Client: My target is the ribosomal-protein-alanine acetyltransferase of Lactobacillus iners. Its largely helical site mixes greasy side chains with charged ones, so how does a binder cover the former without stranding the latter?

The target reads: MTFNPIKVKINGLQYYLRKADSSDLVNILDLQYQLCPRPLCWNIKYLTTEITNPENIYLVLYCRQQLAAVLGLKMSSDEGHIAFIGVKLEYQFQGIGTLLLQQAITLVQNNYVDKITLEVNVKNVHAQRIYRKMGFIPDSIRKNYYATLQEDAINMVLKL

My starting 63-residue minibinder reads: NFDYKLTVSPDLVVFLYAPDEIEIAYRDGKAWKLLAEVRFDEPATRASARAAAERLYRERILR

Structure prediction before any mutation:
Amino acid sequence: MTFNPIKVKINGLQYYLRKADSSDLVNILDLQYQLCPRPLCWNIKYLTTEITNPENIYLVLYCRQQLAAVLGLKMSSDEGHIAFIGVKLEYQFQGIGTLLLQQAITLVQNNYVDKITLEVNVKNVHAQRIYRKMGFIPDSIRKNYYATLQEDAINMVLKL
Amino acid sequence: NFDYKLTVSPDLVVFLYAPDEIEIAYRDGKAWKLLAEVRFDEPATRASARAAAERLYRERILR
Repeated sequence: MTFNPIKVKINGLQYYLRKADSSDLVNILDLQYQLCPRPLCWNIKYLTTEITNPENIYLVLYCRQQLAAVLGLKMSSDEGHIAFIGVKLEYQFQGIGTLLLQQAITLVQNNYVDKITLEVNVKNVHAQRIYRKMGFIPDSIRKNYYATLQEDAINMVLKL
Repeated sequence: NFDYKLTVSPDLVVFLYAPDEIEIAYRDGKAWKLLAEVRFDEPATRASARAAAERLYRERILR
């Protein structure tokens, strides 16, 4: 999948959104660790496989040389799946998550796929509210999806 | 303490996958690449992780 890089100004700062590549691996892992207390969510081998898969697209948002956010999208014939979306703590609450989700929706639509899916922790009420506001609807519960935490996930779907 | 990452050099980084398992990445130009996965007989320390990373980088990259 391809993505034309985008420059965007948010609260007076310039950001650059582009497709991830192997130069981003360490920065992406650092972001994942900041947002997830368990480094086992991703490792170098897994992330390399994900970003080199032609059916996937990972997007990276940079402010200068600092990674601010990541979105991972996996495409199949019948759905786009958001494998990950994360915004670095210092960049949160500025609409960056919504910006990335809008790009994912556009990518899915441009590939003639009519739904997009994600999982969210049942305890993550803030993210759930954002997803519902964008039109995502709860579809099912995945028990013990976050096995290390023994917490459930809500599978949410947006029909396009 | 060695809780998730050790920067050995600008081109050589170690990630702690489990208490006794590490992944070693090296930089080739701009790209990060997997150098090795290493399992220890005991929990990894900063010293054991650095030694493994430096040895494998020398043996496989700098040879």

Consultant: All structures and binding effects here are computed, not measured. The binder offers a sheet: F15 lies on target V26 and L29, W32 on target S23, L25 and V26, and L34 on target I44. Binder Y4 hydrogen-bonds to target D30, and binder K5 forms a salt bridge with it.

Client: Does K5W/K30N make the binder attach better?

Consultant: No, it is predicted to attach far less well. No reliable pose emerges. Tryptophan cannot keep the salt bridge to target D30, a plausible cause, since binder K30 only grazes the target.

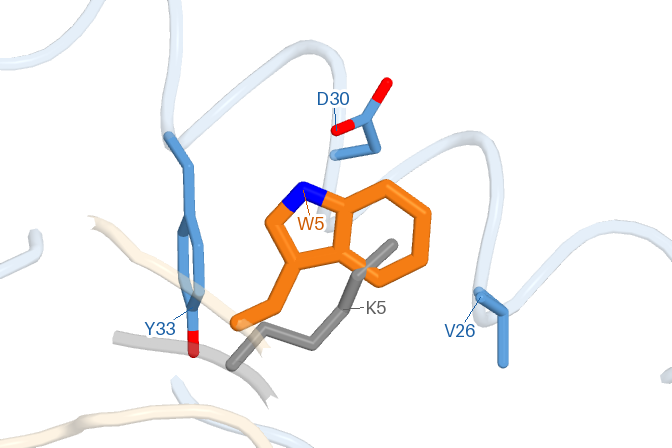
K5W near target V26, D30 and Y33, with the old side chain gray, the new orange and target residues blue. The close-ups each come from a single predicted structure, whose polar contacts are dashed; only those that persist from model to model count as bonds in the text.

Client: Does L16V/L34K sacrifice binding strength?

Consultant: Yes, much predicted strength is lost. Binder L34 rests against target I44, whereas lysine only brushes I44 and K45. A charge may suit that greasy, positive neighbourhood poorly, though V16, skimming target Y33, could contribute.

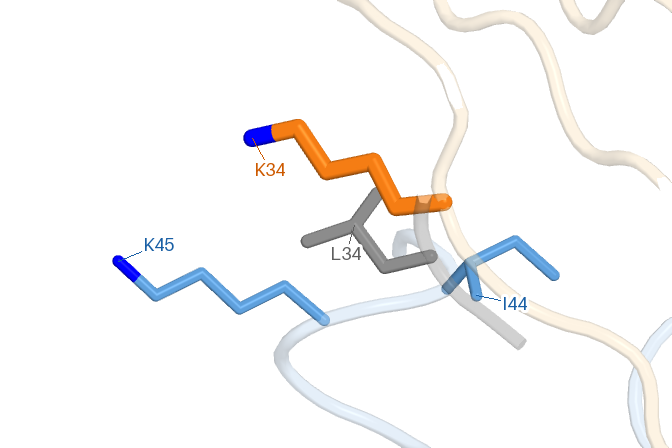
L34K beside target I44 and K45.

Client: What's F15Y/K30W likely to do?

Consultant: Likely diminish binding. Binder Y15 leaves target V26 and hydrogen-bonds to D30, while binder Y4 loses its own bond there, perhaps through competition. Binder W30 hardly reaches the target.

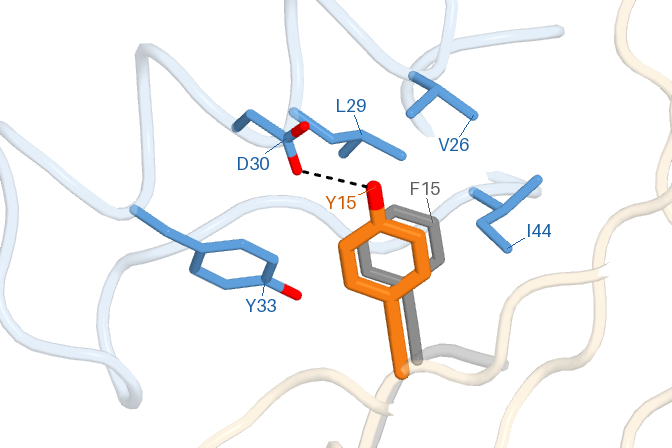
F15Y among target V26, L29, D30, Y33 and I44.

Client: Does D3S/F15Y do anything at all?

Consultant: Not really, it is predicted to be neutral. Binder Y15 again gives up target V26 and bonds to D30; position 3 has no steady partner before or after. Tyrosine seems tolerable here, casting suspicion on K30W in the previous mutant.

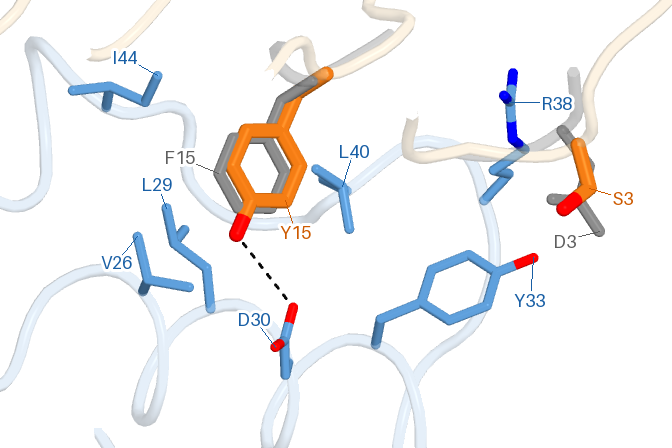
D3S/F15Y with target residues including V26, D30 and R38.

Client: Characterise the outcome of Y4F/D20N.

Consultant: Improved predicted binding, making this the running best. Binder F4 trades the hydrogen bond for broader packing on target L29, D30, Y33 and L40. Binder position 20 makes no steady contact, but losing its charge could still matter.

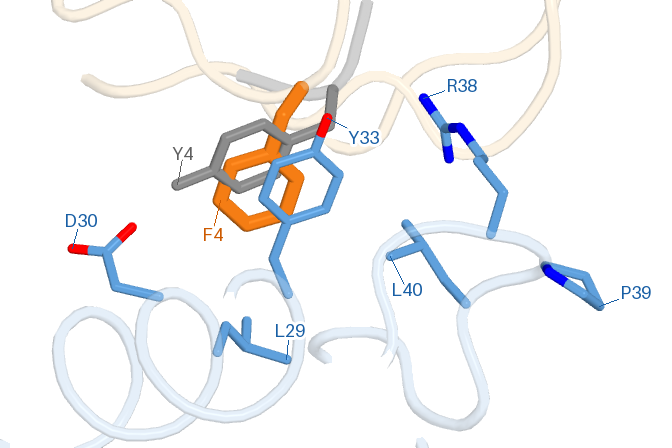
Y4F among target residues including L29, D30, Y33 and L40.

Client: What does D3S/A31K do?

Consultant: It greatly weakens modelled binding. The backbone hydrogen bond that binder D3 now makes to target R38 moves to Y33, binder K31 leans on target S22, and binder F4 leaves target D30 and L40. The binder appears to shift, possibly to accommodate the long lysine.

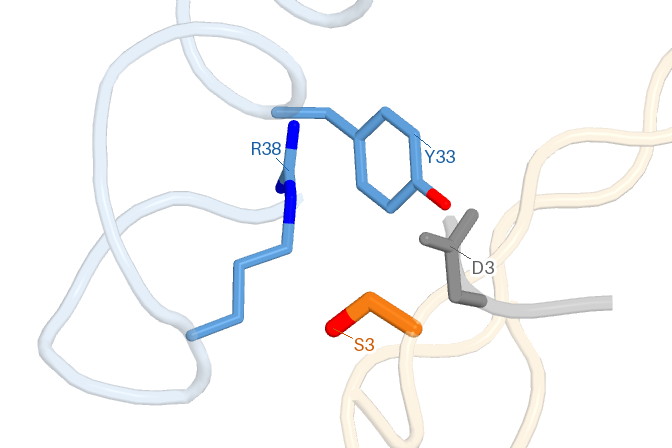
D3S near target Y33 and R38, with the old binder laid onto the new pose.

Client: Does F15Y/E23M attach better?

Consultant: No, far less well in the prediction, with no dependable pose. Methionine cannot reproduce the hydrogen bond from binder E23 to the backbone of target I44, and Y15 adds polarity beside target V26 and L29. Either may contribute.

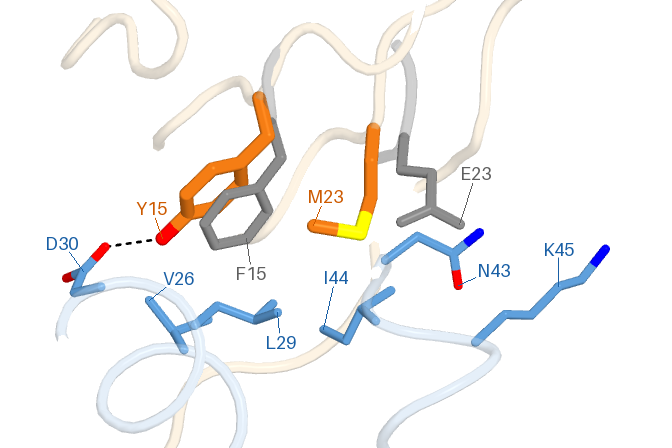
F15Y/E23M with target residues including V26, L29 and I44.

Client: Does D3S/K5T sacrifice strength?

Consultant: Yes, heavily, by prediction. Binder T5 hydrogen-bonds to target D30 but supplies no salt bridge. Binder S3 loses the bond to target R38, and binder F4 sheds most of its packing. A short, neutral side chain seems a poor substitute for lysine.

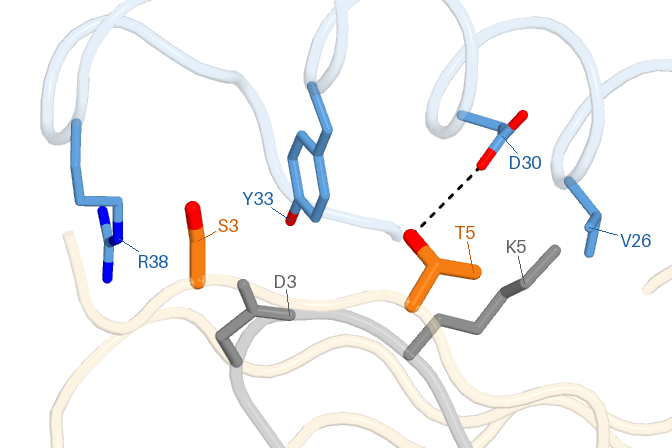
D3S/K5T near target V26, D30, Y33 and R38.

Client: What's F4L/E23G likely to do?

Consultant: Likely enhance binding, so it becomes the running best. Binder L4 sits on target Y33 and R38, while G23 gives up the bond to target I44. Binder V13 gains target V26, and binder F15 gains D30 and Y33. Smaller side chains may let the sheet settle closer, and the glutamate's bond looks dispensable.

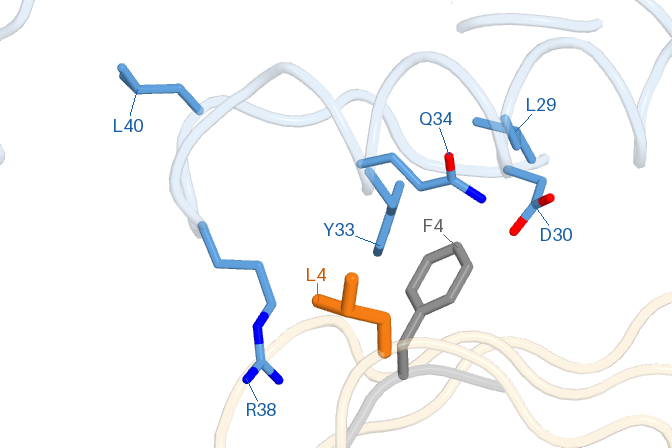
F4L among target residues including D30, Y33 and R38.

Client: Does K5L/V13I do anything?

Consultant: Yes, it sharply weakens predicted binding. The pose becomes uncertain. Leucine leaves target D30 without its positive partner, and isoleucine adds bulk where binder V13 meets target V26.

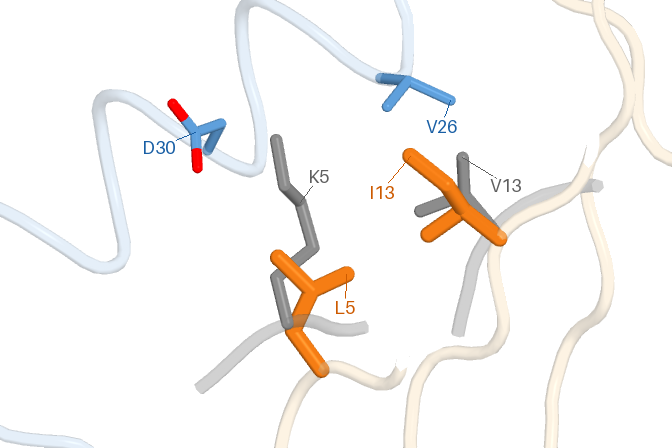
K5L/V13I beside target V26 and D30.

Client: Characterise I24P/A31L.

Consultant: Severely impaired binding is predicted, without a trustworthy pose. Both original residues only skim the target. Proline removes a backbone hydrogen-bond donor from the binder's third strand and may disturb the sheet; leucine may crowd target S22 and S23.

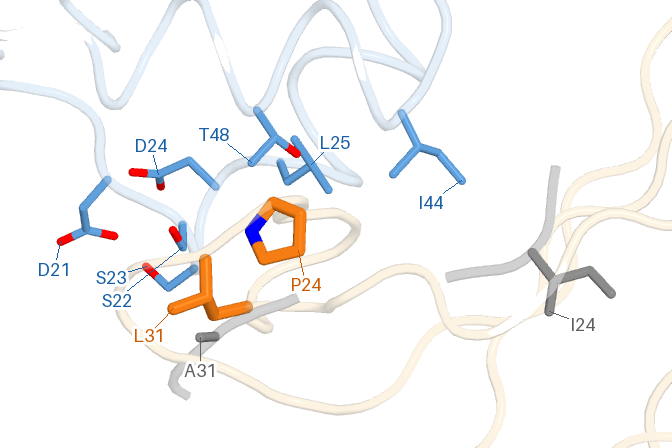
I24P/A31L laid onto the earlier pose, near target residues including S22, S23 and I44.

Client: What does A25D/W32L do?

Consultant: It weakens predicted binding greatly, and no convincing pose remains. Aspartate puts a charge where binder A25 touches greasy target I44. Leucine removes the broad ring covering target S23, L25 and V26. Both could hurt.

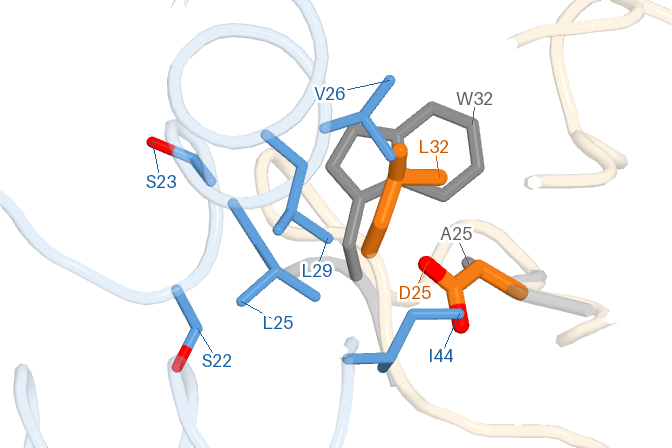
A25D/W32L laid onto the earlier pose, near target residues including L25, V26 and I44.

Client: Does L4F/E37L attach better?

Consultant: No, the expectation is far weaker attachment, with no settled pose. Phenylalanine served at binder position 4 earlier, so E37L is suspect, although the surroundings have changed. Binder E37 only grazes target N43 and K45, but may attract that lysine.

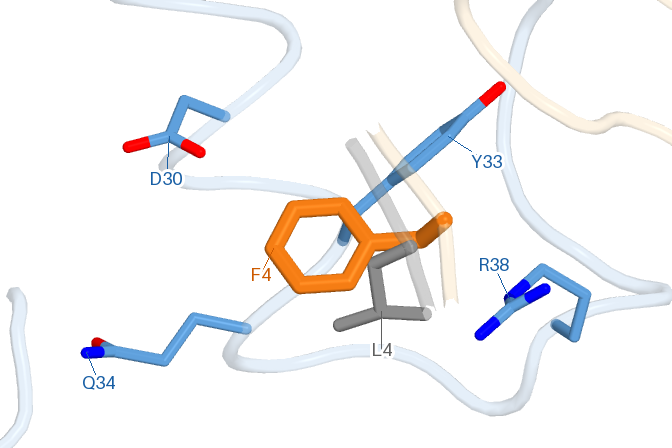
L4F near target D30, Y33, Q34 and R38.

Client: Does D3E/E37Q sacrifice strength?

Consultant: Yes, the computed loss is large. Binder E3 loses the backbone bond to target R38, and binder Q37 loses touch with target N43 and K45. Even conservative replacements may matter, whether through length or charge.

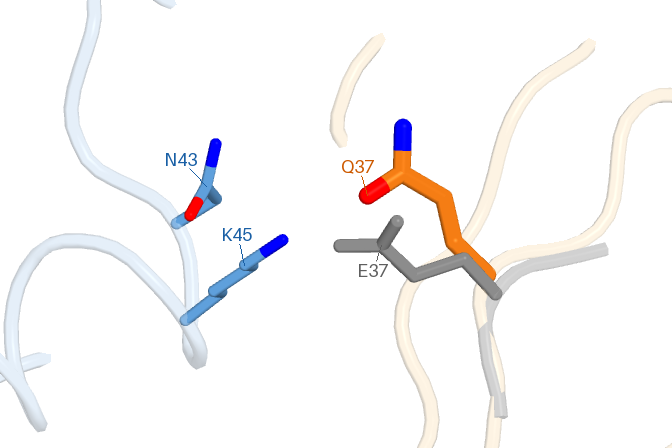
E37Q near target N43 and K45.

Client: What's L4Y/P19D likely to do?

Consultant: Likely enhance binding, giving a new running best. Binder Y4 keeps target Y33, leaves R38, and both packs against and hydrogen-bonds to D30. Tyrosine suits that aromatic and acidic pairing, but binder D19, despite lacking steady contacts, may share the credit.

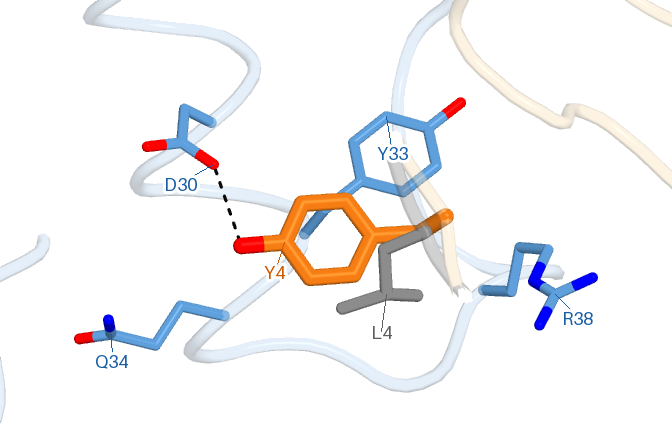
L4Y near target D30, Y33, Q34 and R38.

Client: Does F15H/L16M do anything?

Consultant: Yes, predicted binding falls steeply. Binder H15 keeps most of phenylalanine's partners, losing target D30, and M16 remains peripheral. The contacts explain little, though a smaller, polar ring may cover target V26, L29 and I44 less well.

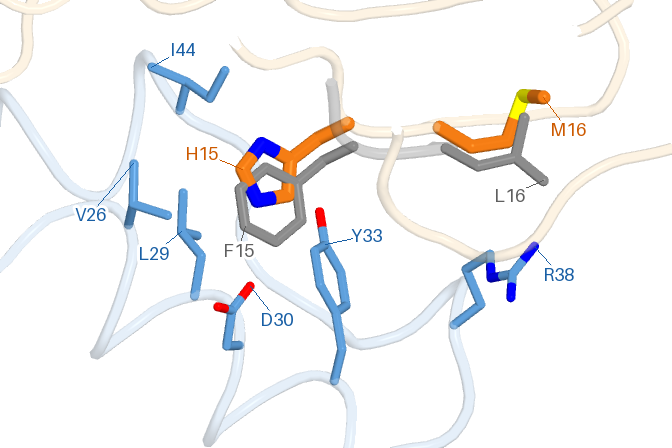
F15H/L16M with target residues including V26, L29, Y33 and I44.

Client: Characterise L16A/Y17F.

Consultant: Greatly impaired binding, as modelled. Binder F17 packs on target W42, N43 and I44 but loses tyrosine's hydrogen bond to the I44 backbone. Binder A16 gains a backbone bond to target R38, while binder K5 loses packing on target D30. The missing hydroxyl may matter, as may lost support within the binder.

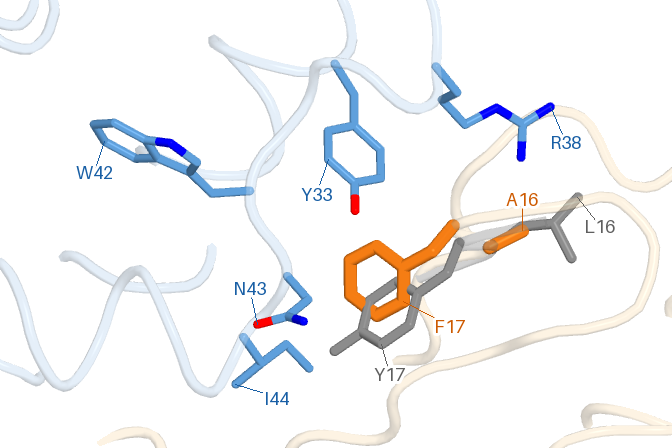
L16A/Y17F with target residues including R38, W42, N43 and I44.

Client: What does A31G/E37L do?

Consultant: It weakens expected binding drastically, leaving the pose unresolved. Neither original residue makes much contact. Glycine may loosen the strand beside binder W32, and leucine again removes the negative charge near target K45.

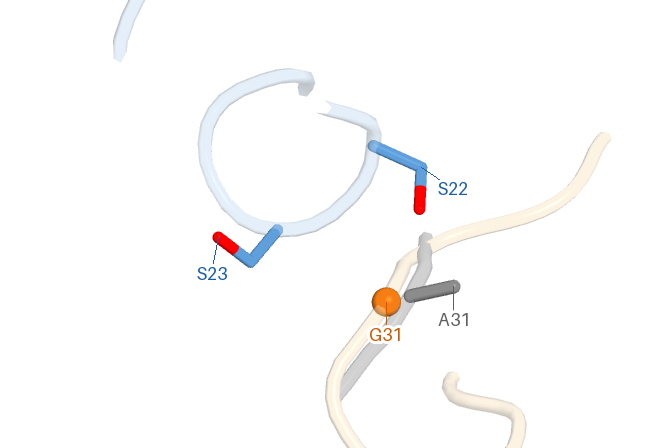
A31G beside target S22 and S23.

Client: Does Y4I/W32N attach better?

Consultant: No, it is predicted to attach far less well, with no credible pose. Isoleucine cannot hydrogen-bond to target D30, and asparagine is small and polar where binder W32 covers target L25 and V26. Since leucine was tolerated at binder position 4, losing tryptophan seems the likelier cause.

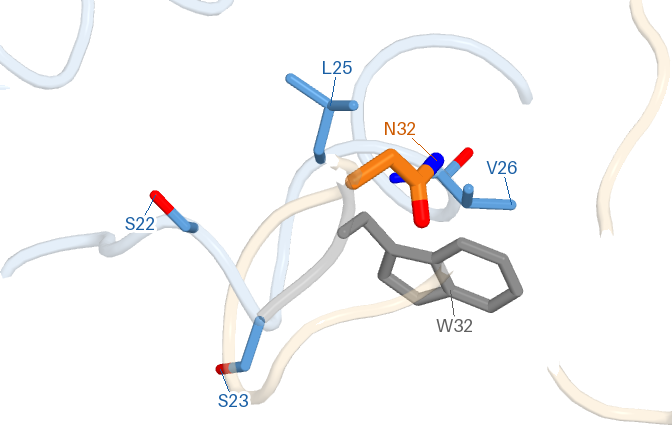
W32N laid onto the earlier pose, near target S22, S23, L25 and V26.

Client: Which design is best overall?

Consultant: The L4Y/P19D mutant, with a confidently modelled interface and far better predicted binding than the start. Position 4 is tyrosine again, so the net replacements are P19D/D20N/E23G.

Its sequence is: NFDYKLTVSPDLVVFLYADNEIGIAYRDGKAWKLLAEVRFDEPATRASARAAAERLYRERILR

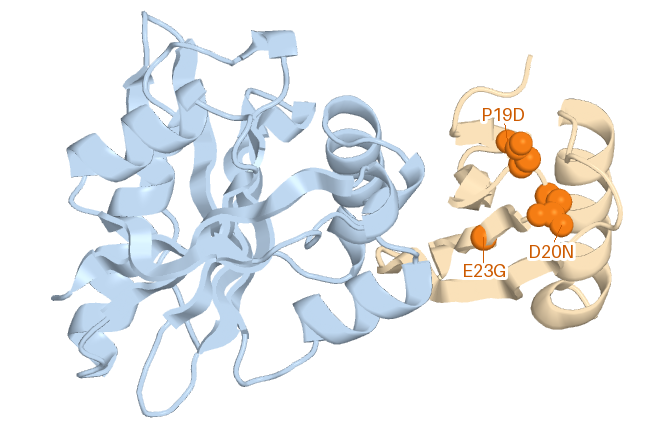
The final complex, target pale blue and binder pale orange, with side chains that differ from the start as orange spheres.

Client: What does this target want from a binder?

Consultant: The predictions favor a nonpolar face with well-placed polar partners. Binder F15 spans target V26, L29, Y33 and I44, with V13 and L34 alongside. Binder W32 covers target L25 and V26 and pairs backbone to backbone with S22. Target D30 takes a positive charge from binder K5 and a hydrogen bond from binder Y4, though that position also accepts phenylalanine or leucine in some settings. Binder Y17 bonds to the backbone of target I44, and the backbone of binder D3 to target R38.

They also favor glycine at binder position 23, alanine at 31 and glutamate at 37. They disfavor neutralising binder K5, shrinking its large rings at 15 and 32, putting charges against target I44, and placing proline in a strand. Because replacements come in pairs, each individual preference remains an inference.